# Fitting an antibody to a PqqD family protein

This site poses a problem of mixed chemistry: hydrophobic side chains on its helices lie among lysines, arginines and acids, so a binder must cover oily surface while accommodating charge. The target is a PqqD family protein from Bacillaceae, and the binder is an antibody Fv.

Target sequence: MFNKKKERNLLELVPLLANHVELQMKDGGKGVLIVQRANWAERFSIRFLKQPSFRTIQMDEYGTYALSQMKNDATVADLANAMSAHFGEDAEPVLPRLTKFIQILESQEWLVWKDE

Starting design: VH: EVKLQESGPSLVKPSQTLSLTCSVTGDSVTSNFWSWIRQFPGNRLEYMGFVILLGYPYYNPSLKSRISITRDTSKNQYYLDLNSVTTEDTAVYYCANDFFDYWGQGTTVTVSS VL: DIELTQSPATLSVTPGNSVSISCRASQSLDPSPFDMNLFWYQQKSHESPRLLIKYASTLASGIPSRFSGSGSGTDFTLSINSVETEDLAVYFCQQDHKGLYTFGGGTKLEIK

Computed backbone of the complex, before any changes:
């Protein structure tokens, strides 16, 4: 009983890009994440090693589309449905791929949860 | 601090079902992907499948007709069932979390008459 | 399916020297968080595998800095700078493509 509520709760969560992260669209449905360098080691690299103030992360069309659909009140379920509608069979298996992608973004601190 | 521990039989006869349990402590079985991986004699590693946070299993296609991965959230455990085993299923079986930064110790299963 | 071919199968080294282990993919692995990832593991005798490198080049938590990963496309390398005696192990690469994971055959590092 309680376990099914936990599973539904994940689908109801709303993911958002973190404030220091921005998606830039490129040609062909692909994009680039721009991640601002904020920690002391990164700021040292900018100032003394002449590194850029941001990192760029290349995104394929699936990651780009998923990120572009992260709007206010878009749940994980909404993203999965949007991926299936947009890519059809090319998105399959959509749930493991999308939830793994979200976990990667969260582990990097590039993604936050609304209302958390 | 996350710990995984495999348990189950060390000897299984051909044609029977191999059933293993992974007990998870330090994390909830509903908070991660949970995997089964096996290692054959000669060190070759084979990924078997996983269960996602939502409870849905996904399997290596080479095993899909024989494999079942389930979980019990009240016991904080997940399970492997491998049907119709042969001597070629003799391996060390590991449970592991997503991205495989935590592994169990492994349990050796021999398939022999 | 993507096959991973590791070379060499066995490598002998004197402590203090550096080594490189190659992993070649049968198809190009695009650098993307959504689909293509490459990982490296260490397995000491009688132990389970231990994650060393994730995403081709990111050092895992708690791993000594003498380990590093590099590469893209079909060619990836694990490097061990100034090998220590405790580095005696088998090393595996592993890829993730659409949730289908495959492992390389392993490279045994021996200490002279």
């Amino acid at each position: 009983m309680f376990n099914k509520k936990k599973e539904r709760n994940l689908l109801e969560l709303v993911p958002l890009l973190a404030n220091h992260v921005e998606l830039q669209m490129k040609d062909g449905g692909k994009g680039v994440l721009i991640v601002q360098r904020a920690n002391w080691a990164e700021r040292f690299s900018i100032r003394f090693l002449k590194q850029p103030s941001f990192r760029t992360i290349q995104m394929d069309e699936y990651g780009t589309y998923a990120l572009s659909q992260m709007k206010n009140d878009a749940t994980v379920a909404d993203l999965a449905n949007a991926m299936s509608a947009h890519f059809g069979e090319d998105a399959e298996p959509v749930l493991p791929r999308l939830t793994k992608f979200i976990q990667i973004l969260e582990s990097q601190e590039w993604l936050v949860w609304k209302d958390e | 601090e996350v710990k995984l521990q495999e348990s189950g039989p060390s000897l299984v006869k051909p044609s029977q079902t191999l059933s293993l349990t992974c007990s998870v402590t330090g994390d909830s079985v509903t908070s991660n992907f949970w995997s089964w991986i096996r290692q054959f004699p000669g060190n070759r590693l084979e990924y078997m499948g996983f269960v996602i946070l939502l409870g849905y299993p996904y399997y290596n296609p080479s095993l899909k007709s024989r494999i079942s991965i389930t979980r019990d959230t009240s016991k904080n455990q997940y399970y492997l069932d491998l049907n119709s085993v042969t001597t070629e299923d003799t391996a060390v079986y590991y449970c592991a979390n997503d991205f495989f930064d935590y592994w169990g110790q492994g349990t050796t299963v021999t398939v022999s008459s | 399916d993507i096959e991973l071919t590791q070379s060499p199968a066995t490598l002998s080294v004197t402590p203090g020297n550096s080594v490189s282990i190659s992993c070649r993919a049968s198809q190009s692995l695009d650098p993307s968080p959504f689909d293509m990832n490459l990982f490296w593991y260490q397995q000491k005798s009688h132990e389970s595998p231990r994650l060393l490198i994730k995403y081709a080049s990111t050092l895992a938590s708690g791993i000594p800095s003498r380990f590093s990963g590099s590469g893209s496309g079909t060619d990836f390398t694990l490097s061990i700078n100034s090998v220590e005696t405790e580095d005696l192990a088998v090393y595996f690469c592993q890829q993730d493509h659409k949730g289908l994971y495959t492992f390389g055959g392993g490279t045994k590092l021996e200490i002279k």

The structures and binding effects here are model predictions, and experiments might show something different. H: and L: mark heavy- and light-chain residues, numbered sequentially along each chain rather than by an antibody scheme; unprefixed residues are the target's. Each variant is built from and compared with the incumbent, the best design so far.

## The light-chain loop beside Asp60

Is binding preserved in the L:P31R/L:S32T variant? No, it is predicted to be reduced, and the starting design stays. In that design, L:Pro31 only grazes Gln58, while L:Ser32 rests against Asp60 and hydrogen-bonds to it. The variant has no reliable modelled placement. Threonine keeps the hydroxyl, but its extra methyl, or the loss of proline's rigidity, may unsettle the loop.

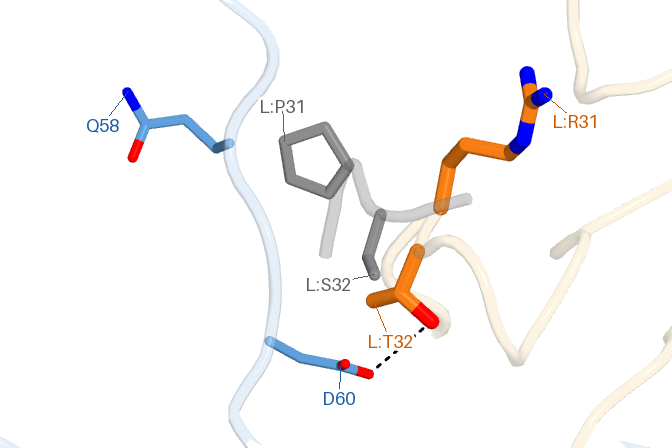
L:P31R/L:S32T near Gln58 and Asp60, with old side chains in gray, new ones in orange and target residues in blue. The close-ups each come from a single predicted structure, whose polar contacts are dashed; the text counts only contacts that most of the models share.

## The Pro96 helix and the Phe101 patch

Does H:F33S/H:I52F leave binding unchanged? No, predicted binding goes up, and this variant becomes the incumbent. H:Ser33 gives up the old ring's contacts with Pro96, Thr99 and Lys100. Meanwhile H:Phe52 spreads across Leu95, Pro96 and Thr99, where isoleucine reached only Pro96. The pair effectively relocates an aromatic ring, perhaps to a better seat on the helix.

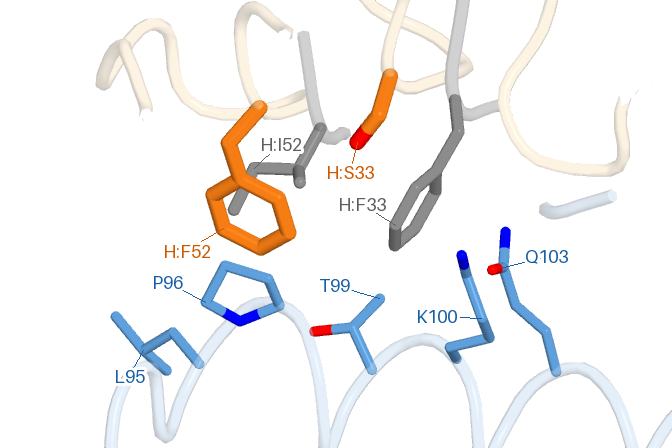
H:F33S/H:I52F beside Leu95, Pro96, Thr99 and Lys100.

What does H:F52A/L:F34V do to complex formation? It is predicted to be strongly disfavoured, so the incumbent stands. Besides removing the ring over Pro96, this variant shrinks L:Phe34, which nestles among Tyr62, Gly63, Met83, Arg97 and Phe101. No dependable pose emerges, plausibly because such small side chains leave both patches uncovered.

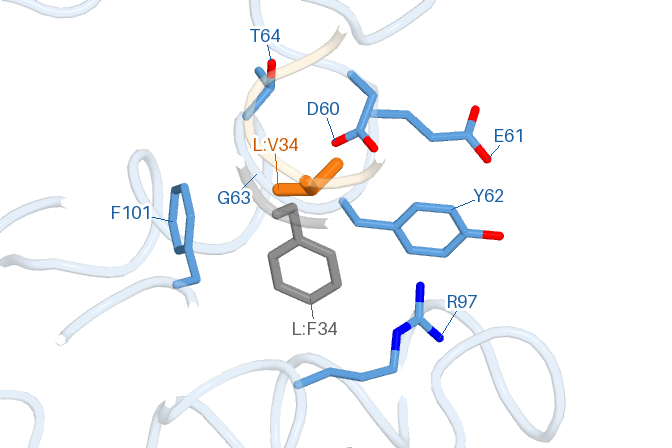
L:F34V laid onto the earlier design's pose, near Tyr62, Gly63, Arg97 and Phe101.

## The amino-terminal loop and the edges of the site

Is the antibody a worse binder after H:S28W/H:T30S/L:P33L/L:Y55F? No, it is predicted to bind far better, and all four substitutions carry forward. Where serine merely brushed the target's amino-terminal loop, H:Trp28 lies along Lys5, Lys6 and Glu7 and hydrogen-bonds to the Lys5 backbone. H:Ser30 keeps threonine's bond to Glu7, and new hydrogen bonds join H:Ser31 to the Arg8 backbone and H:Asn32 to Gln103.

L:Leu33 retains proline's contact with Phe101 and trades Met59 for Ile57 and Trp110. L:Phe55 settles against Ile104, which tyrosine hardly reached. Broader coverage probably helps, though no single substitution can take the credit.

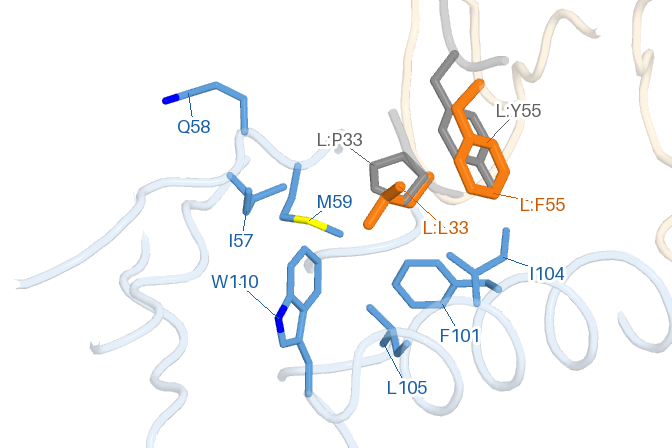
L:P33L/L:Y55F near Ile57, Met59, Phe101, Ile104 and Trp110.

Is binding preserved with H:L54N/L:Y101K? It is predicted to be preserved and improved, making this the incumbent. H:Leu54 lay against Leu11, whereas asparagine only skims Leu11 and Leu95. L:Tyr101 hydrogen-bonded to Lys100, whereas lysine sets a like charge beside it. Both changes look unhelpful, and the contacts do not explain the gain.

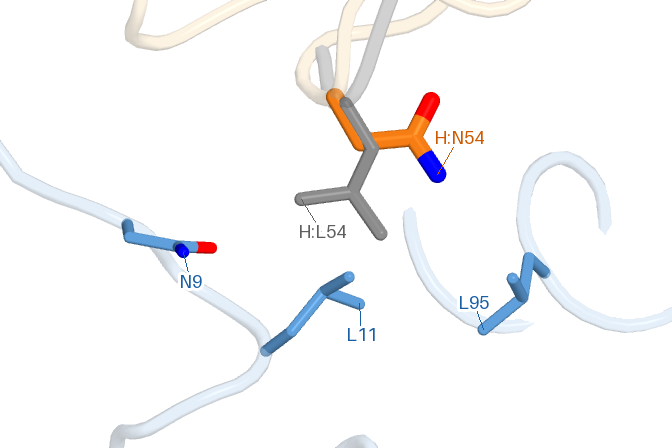
H:L54N beside Asn9, Leu11 and Leu95.

## The hydrophobic patches and their polar neighbours

Does H:F52V/L:F34L leave binding unchanged? No, predicted binding drops sharply, and neither substitution is kept. In the incumbent, H:Phe52 also reaches Leu11, and L:Phe34 reaches Leu98. Valine manages only a faint touch on Leu95, while leucine holds Tyr62 and Phe101 but loses Gly63, Met83, Arg97 and Leu98. Hydrophobicity without a ring's breadth seems insufficient in at least one of these spots.

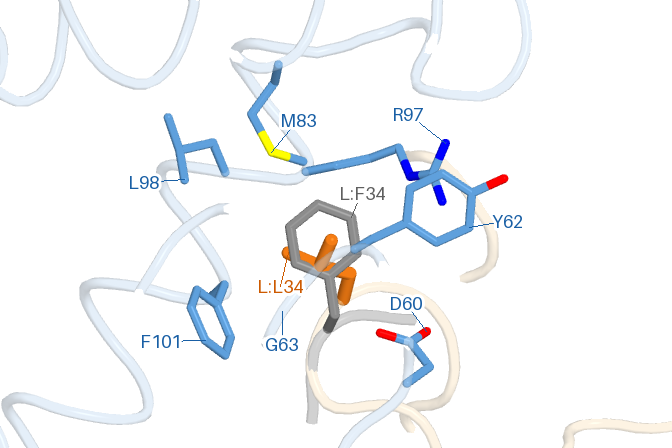
L:F34L among Tyr62, Met83, Arg97, Leu98 and Phe101.

How does H:F50M/H:N54K/L:F34G/L:F55L affect complex formation? The model strongly disfavours it, and the incumbent remains. The variant strips away the rings of H:Phe50 on Pro96, L:Phe34 by Phe101 and L:Phe55 on Ile104, and puts a charge at position H:54, formerly near Leu11 and Leu95. It cannot be placed with confidence. Glycine, lacking a side chain, is a likely contributor.

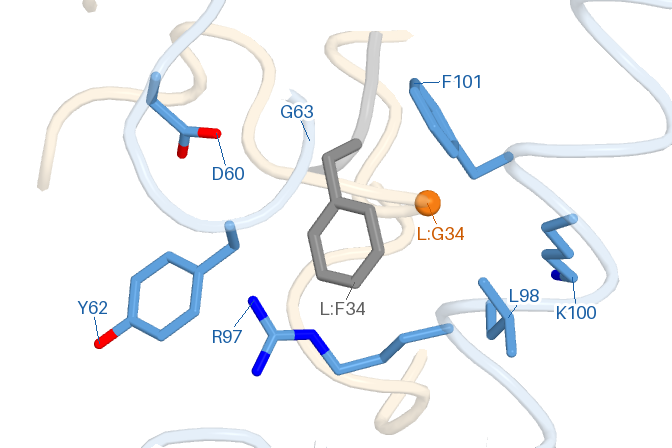
L:F34G near Tyr62, Arg97, Leu98 and Phe101.

Does H:S31R/H:D98N make a worse binder than the incumbent? Yes, a much worse one by prediction, and it is set aside. H:Ser31 bonded to the Arg8 backbone; arginine instead brings positive charge close to Arg8. H:Asp98 held Lys100 through a salt bridge and a backbone hydrogen bond; neutral asparagine bonds to Gln103 instead. H:Asp27 and H:Trp28 also let go of Lys5, though the tryptophan finds Phe2 and Lys6. Both substitutions make the binder more positive opposite basic residues, a probable mismatch.

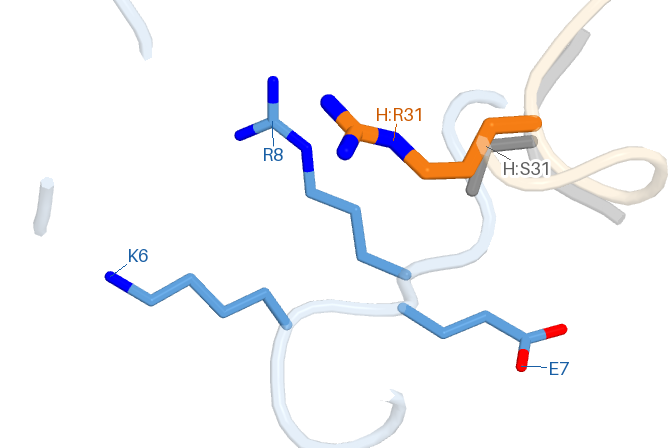
H:S31R beside Lys6, Glu7 and Arg8.

Does binding survive in the H:F52K/L:F34M variant? It is predicted to be greatly reduced, leaving the incumbent in place. Lysine offers a charge to the largely nonpolar surface around Leu95 and Pro96, and methionine offers a flexible chain where a flat ring met Tyr62 and Phe101. Either could be a poor fit, but the pose is too uncertain to say.

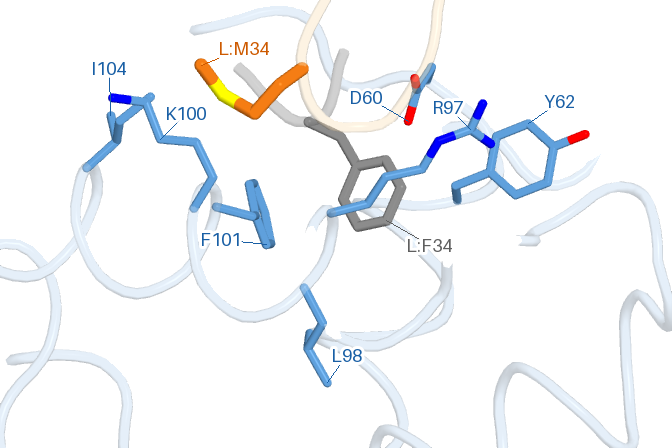
L:F34M near Tyr62, Arg97, Leu98 and Phe101.

## The heavy chain along the Pro96 helix

Is binding unchanged by H:F50S/H:F52L? No, it falls steeply in the model, and the variant is dropped. H:Ser50 loses phenylalanine's contact with Pro96, and H:Leu52 keeps Pro96 but gives up Leu11, Leu95 and Thr99. H:Tyr58 slips off Pro96 too, although H:Asn54 moves onto Leu95. The aromatic cluster around this proline appears to work as a unit.

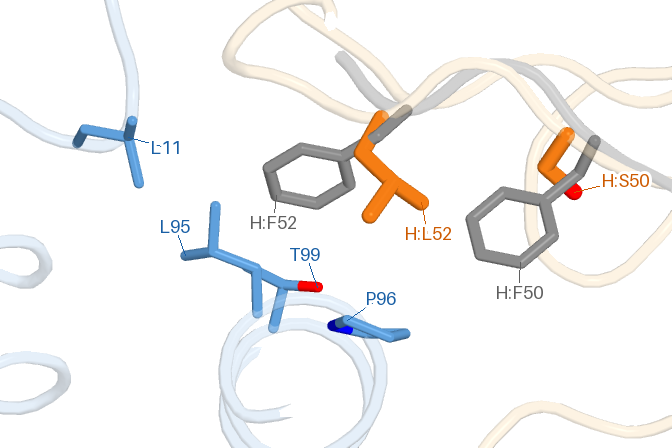
H:F50S/H:F52L near Leu11, Leu95, Pro96 and Thr99.

What becomes of complex formation with H:D27Y/H:F52L/H:D98N/H:F99I? It is predicted to be heavily disfavoured, so the incumbent holds. H:Tyr27 exchanges aspartate's links to Asn3 and Lys5 for a hydrogen bond to Arg8. H:Asn98 touches Lys100 and bonds to Gln103, but cannot form a salt bridge. H:Leu52 misses Leu11 and Thr99, and H:Ile99 keeps Gln103 and Ile104 but leaves Lys100. New contacts elsewhere, including L:Lys54 with Ser107, apparently cannot offset the lost charge pairing and ring surface.

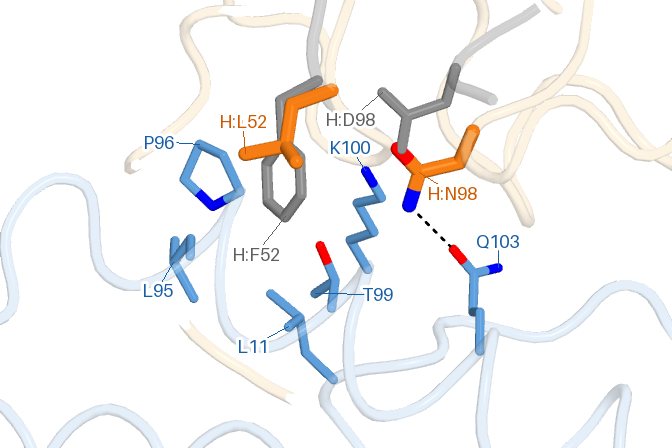
H:F52L/H:D98N near Leu95, Pro96, Lys100 and Gln103.

## The loops facing Arg8, Leu11, Arg97 and Phe101

Is H:S31H/L:D35Y a worse binder than the incumbent? Yes, it is expected to bind far more weakly and is not adopted. Histidine loses serine's bond to the Arg8 backbone and only brushes the loop, while H:Trp28 and H:Ser30 lose their hydrogen bonds to it. L:Asp35 sat near the like-charged Asp60 but formed a salt bridge with Arg97; tyrosine finds no lasting partner. As with arginine, extra bulk at H:31 may disturb the loop's fit.

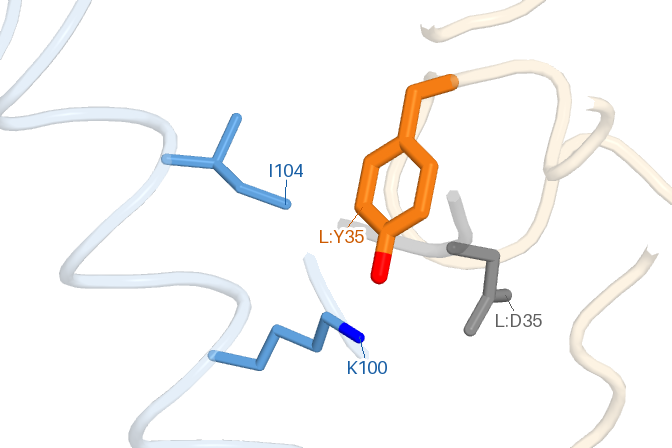
L:D35Y near Lys100 and Ile104, with the old binder laid onto the new pose.

Is binding preserved after H:F50L/L:F34E? No, a large predicted loss leaves the incumbent ahead. Leucine replaces a ring on Pro96, and glutamate replaces the ring among Tyr62, Met83, Leu98 and Phe101. The model finds no convincing arrangement. Although Arg97 is nearby, burying an acid in such oily surroundings, close to Asp60, is probably costly.

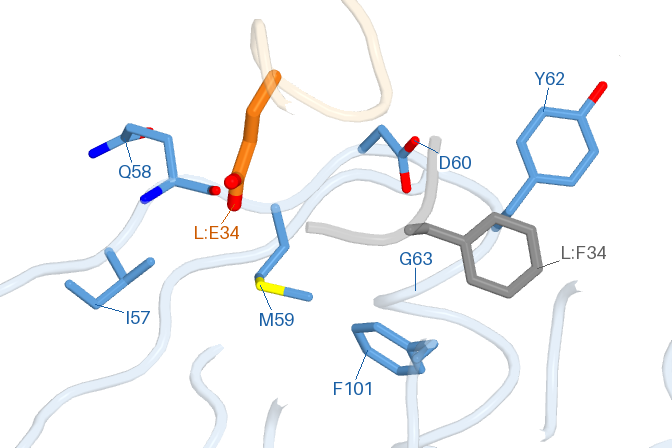
L:F34E laid onto the earlier design's pose, near Asp60, Tyr62 and Phe101.

Does H:L53T/L:L33V leave binding as it was? No, predicted binding goes down substantially, and the incumbent is retained. H:Leu53 rests on Leu11, whereas the shorter, more polar threonine makes no consistent contact; H:Ser31 also stops leaning on Arg8. L:Leu33 touches only Phe101 in the incumbent, and valine keeps that contact and adds Met59. The visible losses are thus on the heavy chain, though the substitutions are not tested separately.

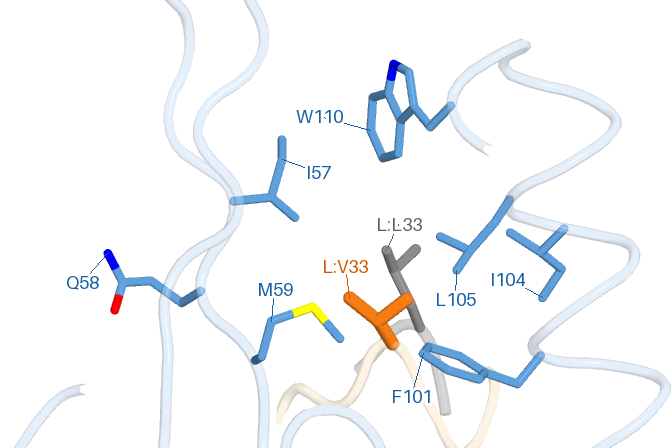
L:L33V near Ile57, Met59, Phe101 and Trp110.

## What the target asks of a binder

The best design overall carries H:S28W/H:T30S/H:F33S/H:I52F/H:L54N and L:P33L/L:Y55F/L:Y101K. It is predicted to bind far better than the start, with a confidently modelled interface.

Final design: VH: EVKLQESGPSLVKPSQTLSLTCSVTGDWVSSNSWSWIRQFPGNRLEYMGFVFLNGYPYYNPSLKSRISITRDTSKNQYYLDLNSVTTEDTAVYYCANDFFDYWGQGTTVTVSS VL: DIELTQSPATLSVTPGNSVSISCRASQSLDPSLFDMNLFWYQQKSHESPRLLIKFASTLASGIPSRFSGSGSGTDFTLSINSVETEDLAVYFCQQDHKGLKTFGGGTKLEIK

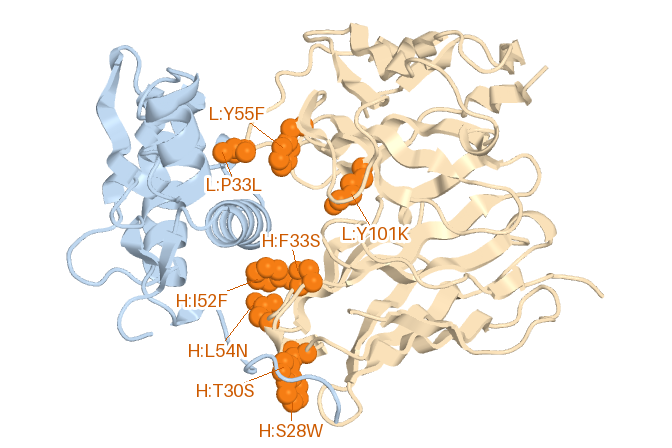
The whole final complex, with the target in pale blue, the binder in pale orange and side chains that differ from the start as orange spheres.

Every variant combines substitutions, so lessons about single positions are inferences. The predictions favor broad aromatic side chains on two patches: L:Phe34 among Tyr62, Met83, Leu98 and Phe101, and H:Phe52, supported by H:Phe50 and H:Tyr58, around Pro96. Hydrophobic cover continues with H:Leu53 on Leu11, L:Leu33 on Phe101, and H:Phe99 and L:Phe55 on Ile104.

Along the amino-terminal loop, they favor the large H:Trp28 beside small hydrogen-bonding serines at H:30 and H:31. They also favor aspartates opposite the target's basic residues: H:27 for Lys5, L:35 for Arg97, and H:98 and L:96 for Lys100.

The changes to avoid, by these predictions, are shrinking or charging the central rings, adding bulk at H:31 and removing the paired acids. Like charges are not always ruled out, since the best design tolerates L:Lys101 beside Lys100.